# Mutating a nanobody against a Fido domain-containing protein

The target was a Fido domain-containing protein from a Candidatus Woesearchaeota archaeon.

Target sequence: MFIEKDVINLNKLFSNGIIRNKGSLSFALSSIKNKGSLEQLSYLARAVITDHVFEDGNKRTAAVLIIAYFTEFEIGFDKERITKAVLDIAAKNITNIAKIRRMIKNVIR

Starting nanobody, numbered sequentially along the chain: DVQLQASGGGSVQAGGSLRLSCVASQNVSSFVIVGWYRQVPGSQRERVALIFPEKPTYAGSVEGRFTISRDNAKNSIYLQMNNLKPEDSAVYYCRAVSFNLYWGQGTQVTVSS

All structures and binding effects described here were computed by a model, and none was measured experimentally.

## Step 1: F99→Q

In our computational screen, F99→Q was predicted to weaken binding. In the starting template, F99 in the binder's CDR3 rested against the target's helical residues A63 and V64. The variant could not be placed reliably on the target, so its contacts were unknown. A polar amide is probably a poor partner for these small nonpolar side chains. The template kept F99.

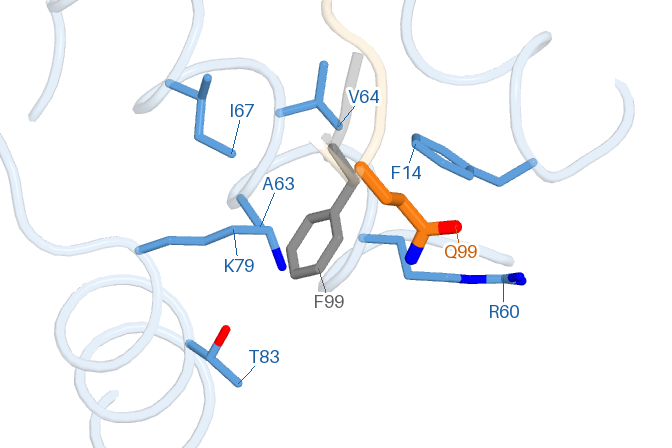
F99→Q, with the old side chain in gray, the new one in orange, and target residues including F14, R60, A63 and V64 in blue. Dashes in these pictures mark polar contacts in a single prediction; a bond that most other predictions lack is treated as absent in the text.

## Step 2: L101→W

The predicted effect of L101→W on binding was strongly negative. L101, also in CDR3, lay against F77 in a target loop. No dependable binding mode emerged with tryptophan. Both side chains are hydrophobic, so the likelier problem was the bulk of the rigid indole ring. The mutation was discarded.

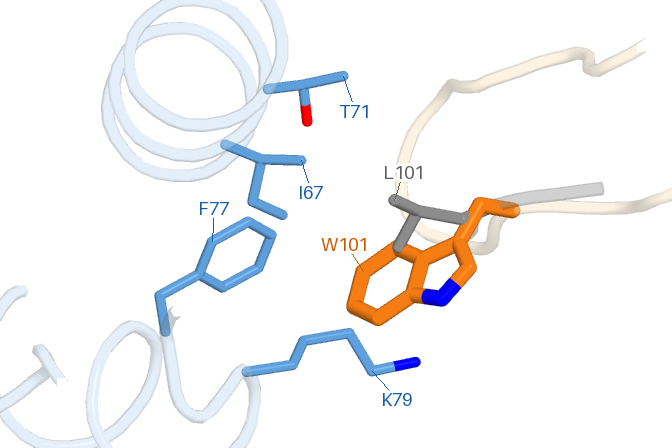
L101→W with target residues I67, T71, F77 and K79.

## Step 3: F99→L

F99→L seemed to enhance predicted affinity greatly. Leucine preserved the contacts that this CDR3 position made with the target's A63 and V64, and added contacts with F14 and R60. A smaller, branched side chain may have settled into this helical surface better than a flat ring, while retaining the hydrophobic character that glutamine lacked. The variant became the template.

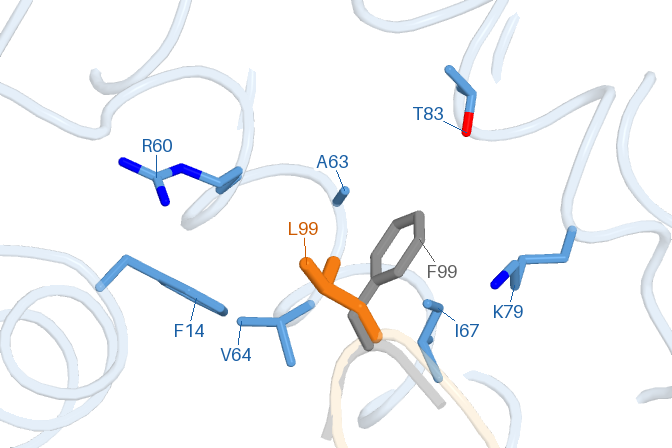
F99→L among target residues including F14, R60, A63 and V64.

## Step 4: N100→D

With N100→D, the binder was predicted to be roughly on par with the template. N100 in CDR3 formed a hydrogen bond to the target's K79, and aspartate turned this into a salt bridge. The added attraction may have been offset by the cost of removing water from charged groups. The template kept N100.

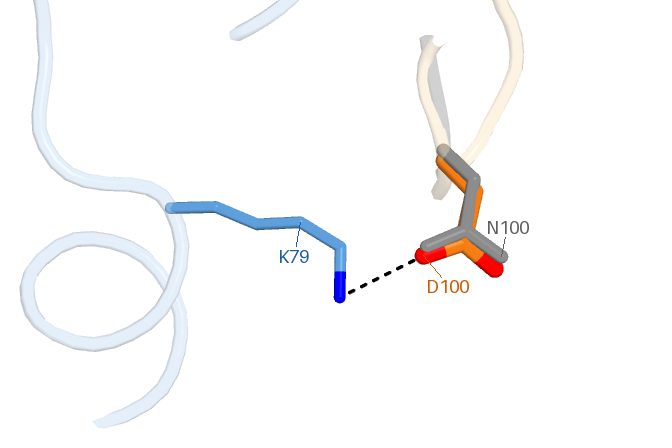
N100→D beside target residue K79.

## Step 5: V32→A

The V32→A variant showed improved binding in the model. V32 in CDR1 sat against the target's L10, V64 and A68, whereas alanine only grazed these residues and L13. Lighter contact does not by itself explain a gain. One possibility is that the branched valine crowded the helices and a lone methyl group let the binder sit more comfortably. A32 was carried forward.

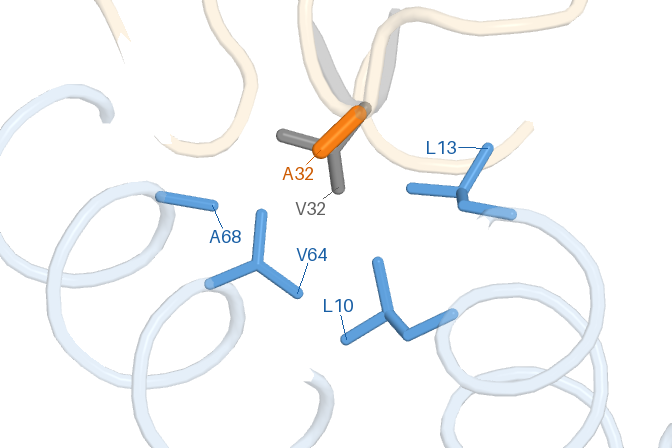
V32→A with target residues L10, L13, V64 and A68.

## Step 6: P53→G + N100→D

In the screen, P53→G + N100→D was predicted to strengthen binding. P53 in CDR2 had leaned on the target's D6, while glycine made no lasting contact. In CDR3, D100 again replaced the hydrogen bond to the target's K79 with a salt bridge. Two neighboring binder residues also gained contacts, F52 with D6 and L101 with K79.

Because N100→D alone had been neutral on an earlier template, glycine may have contributed by loosening CDR2 and letting F52 settle. P53→G was not tested alone, however, so the gain could be assigned only to the pair. Both mutations entered the template.

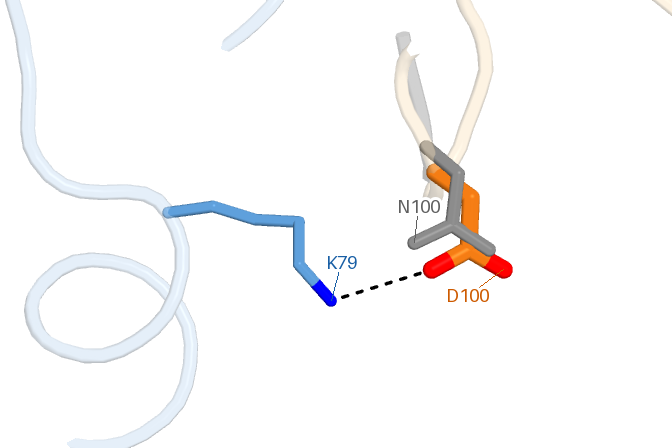
The N100→D mutation of this pair, with target residue K79.

## Step 7: S98→A + L101→S

The computed effect of S98→A + L101→S, both in CDR3, was negative. S98 had brushed the target's L13, F14, V64 and I67, and alanine retained these light contacts except with F14. Serine at 101 lost the leucine's packing against the target's F77 and K79. Elsewhere, binder residues S30, A32 and I33 gained packing against target residues L13, L10 and E72, respectively, while the binder's F52 drew away from D6 and L10.

Loss of the hydrophobic leucine was a plausible cause, although this step did not separate the mutations. Neither was retained.

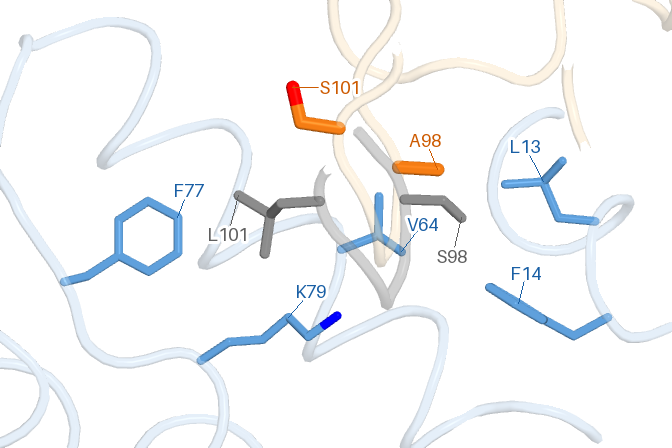
S98→A + L101→S with target residues L13, F14, V64, F77 and K79.

## Step 8: K55→R + S98→A

K55→R + S98→A seemed to leave predicted affinity about intact. K55 in CDR2 had no persistent partner, whereas arginine formed a salt bridge with the target's D6. A98 kept only faint contact with the target's V64 and I67. Unless opposing effects cancelled, alanine was tolerated at 98, which pointed toward L101→S as the liability in step 7. The template was unchanged.

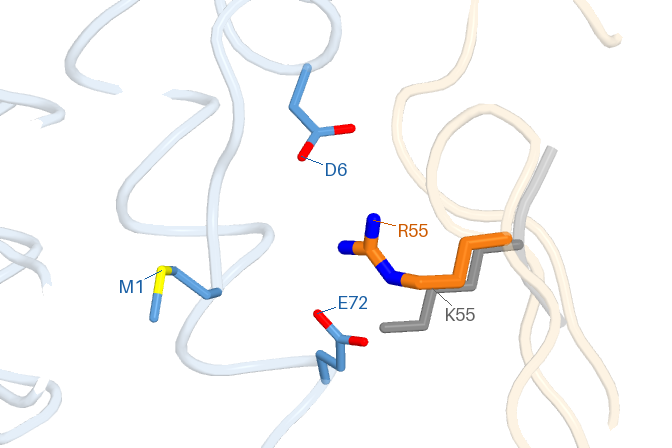
The K55→R mutation of this pair, with target residues M1, D6 and E72.

## Step 9: S30→R + K55→R

With S30→R + K55→R, the binder was expected to bind about as well as the template. S30 in CDR1 had only skimmed the target's L13, and arginine formed a hydrogen bond to that residue's backbone. R55 again paired with the target's D6. These polar contacts may have gained too little over interactions with water to pay for ordering two long side chains. Neither mutation was kept.

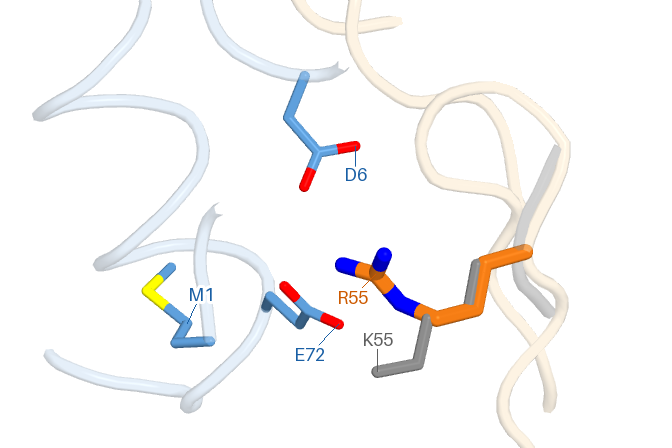
K55→R shown alongside target residues M1, D6 and E72.

## Step 10: S98→F

The S98→F variant showed sharply reduced binding in the model. S98 in CDR3 lay at the edge of contact with the target's L13, F14, V64 and I67, a hydrophobic group that would suit phenylalanine chemically. Yet the variant yielded no trustworthy complex. Given the apparent tolerance of alanine, the space was probably too small for a ring. S98 stayed in the template.

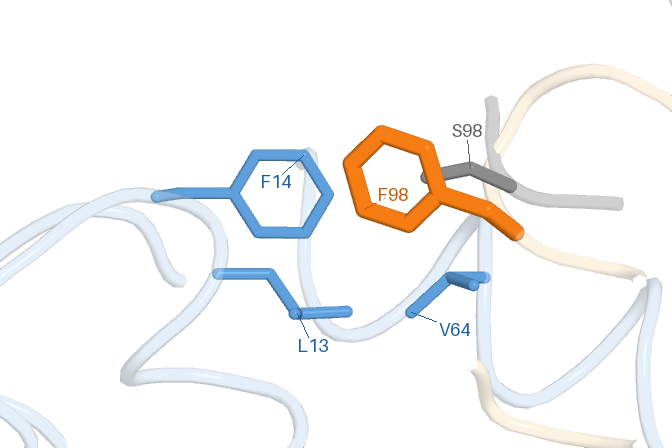
S98→F with target residues L13, F14 and V64.

## Step 11: I33→F + D100→H

Our screen predicted that I33→F + D100→H would weaken binding substantially. I33 in CDR1 contacted the target's A68 and T71, but phenylalanine held only T71. In CDR3, histidine reduced the salt bridge with the target's K79 to a hydrogen bond. The binder's L99 gained a backbone hydrogen bond to K79 but lost the target's A63, and L101 lost its packing against K79.

These changes suggested a disturbed fit in both loops, but neither mutation could be singled out. The pair was discarded.

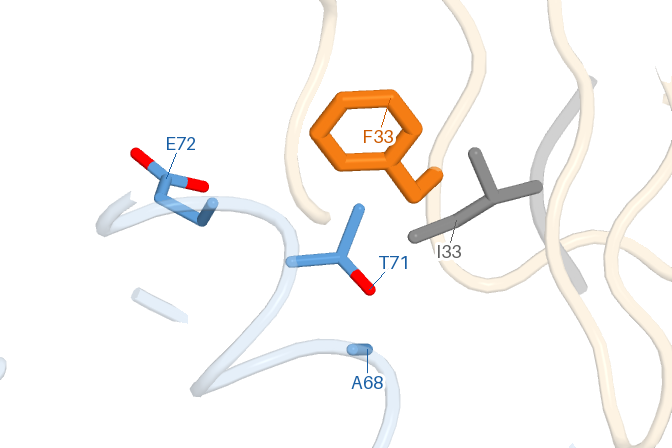
The I33→F mutation of this pair, with target residues A68, T71 and E72.

## Step 12: A32→Q

The modelled effect of A32→Q on binding was strongly negative. In the template, A32 in CDR1 lightly touched the target's L10, L13 and V64. With glutamine, the binder's placement became uncertain. A long polar side chain probably could not be accommodated against this nonpolar patch, consistent with the earlier preference for alanine over valine. A32 was retained.

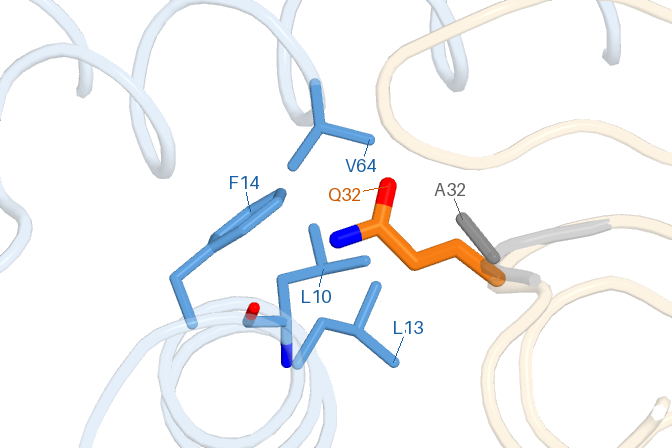
A32→Q, with the variant laid onto the template's pose, beside target residues L10, L13, F14 and V64.

## Step 13: V97→Y + D100→Y

V97→Y + D100→Y seemed to diminish predicted affinity severely. In CDR3, V97 had made glancing contact with the target's I67 and T71, and D100 had paired with its K79. No reliable arrangement was found for the variant. Crowding by the tyrosines, loss of the charge pair, or both could have been responsible. The template was left as it was.

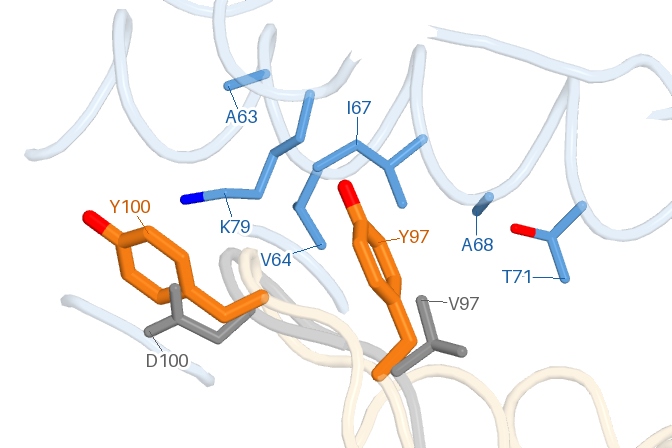
V97→Y + D100→Y, superimposed on the template's pose, with target residues including I67, T71 and K79.

## Step 14: I33→N

With I33→N, the nanobody was predicted to be a poorer binder than the template. This CDR1 position exchanged nonpolar contact with the target's A68 and T71 for hydrogen bonds to T71 and the A68 backbone. The binder's S30 and L50 gained packing against the target's L13 and E72, respectively, and its R47 formed a hydrogen bond to the T71 backbone. However, the binder's F52 lost the target's D6 and L10, and L101 lost F77.

The new hydrogen bonds apparently did not compensate for the lost hydrophobic packing. I33 was kept.

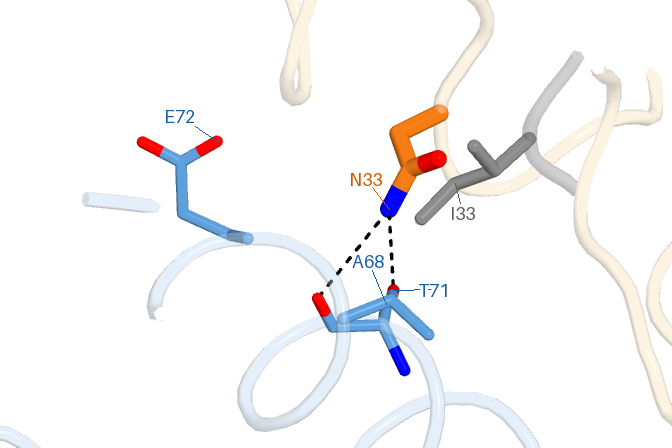
I33→N with target residues A68, T71 and E72.

## Step 15: S30→R

The S30→R variant showed essentially unchanged binding in the model. Like serine, arginine at this CDR1 position only grazed the target's L13, and the backbone hydrogen bond of step 9 did not recur. The position appeared to be peripheral, and the mutation was not adopted.

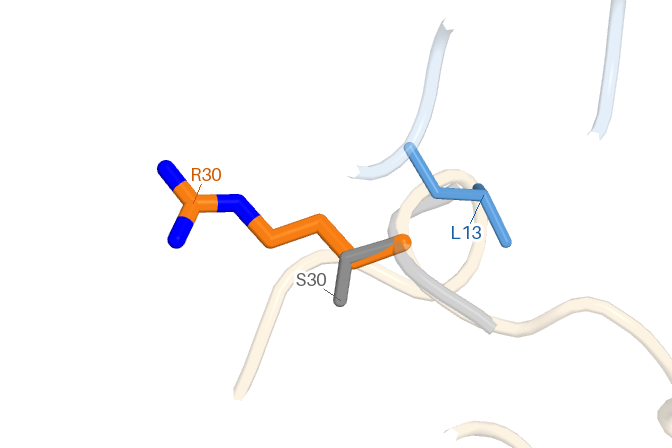
S30→R beside target residue L13.

## Step 16: K55→R

In the screen, K55→R alone was predicted to leave binding about the same. Where the CDR2 lysine had no stable contact, arginine formed salt bridges with the target's D6 and E72. Competition from water may have limited their value. The result also supported the reading that S98→A had been nearly neutral in step 8. The template kept K55.

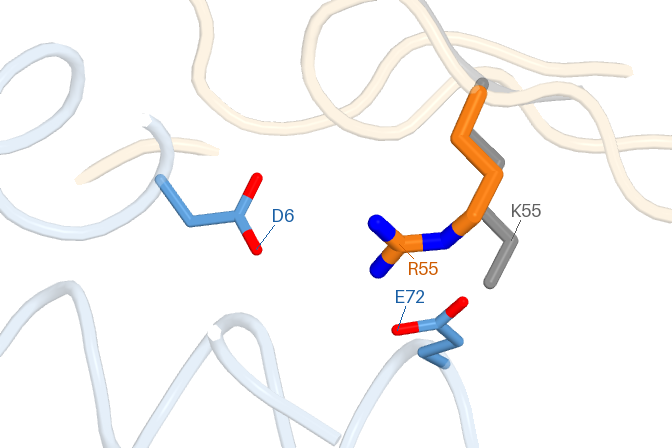
K55→R with target residues D6 and E72.

## The final design and the target's preferences

The best design was the template established in step 6, carrying V32→A + P53→G + F99→L + N100→D. It was predicted to bind far better than the starting nanobody, and its interface was modelled with confidence.

Final sequence: DVQLQASGGGSVQAGGSLRLSCVASQNVSSFAIVGWYRQVPGSQRERVALIFGEKPTYAGSVEGRFTISRDNAKNSIYLQMNNLKPEDSAVYYCRAVSLDLYWGQGTQVTVSS

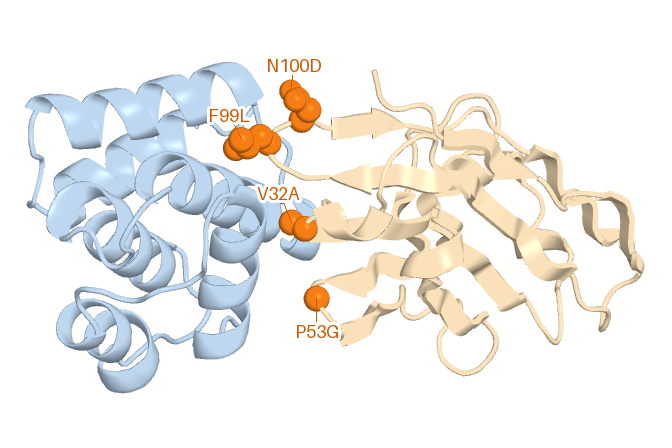
The whole final complex, with the target in pale blue, the binder in pale orange, and side chains that differ from the start as orange spheres.

The predictions favored closely fitted hydrophobic side chains on a largely helical site. In CDR3, leucine was the best residue tried at 99, against the target's F14, R60, A63 and V64, and at 101, against F77 and K79. The aliphatic I33 covered the target's A68 and T71, and the aromatic F52 met its F2, D6, L10 and A68. Two charged binder residues completed the interface: D100 paired with the target's K79, and framework residue R47 engaged E74 and the E72 backbone. F52 and R47 were never varied, and D100 was favored only together with G53.

The predictions also favored small side chains where the binder approached the helices, namely alanine at 32 and serine or probably alanine at 98. They argued against added bulk at 32, 98 and 101, and against polar replacements at 33, 99 and probably 101. Aromatic residues at 33, 97 and 100 fared poorly, though they were tested only in pairs. Extra polar contacts from 30 and 55 brought no clear predicted benefit, suggesting that the fit of the nonpolar core mattered more.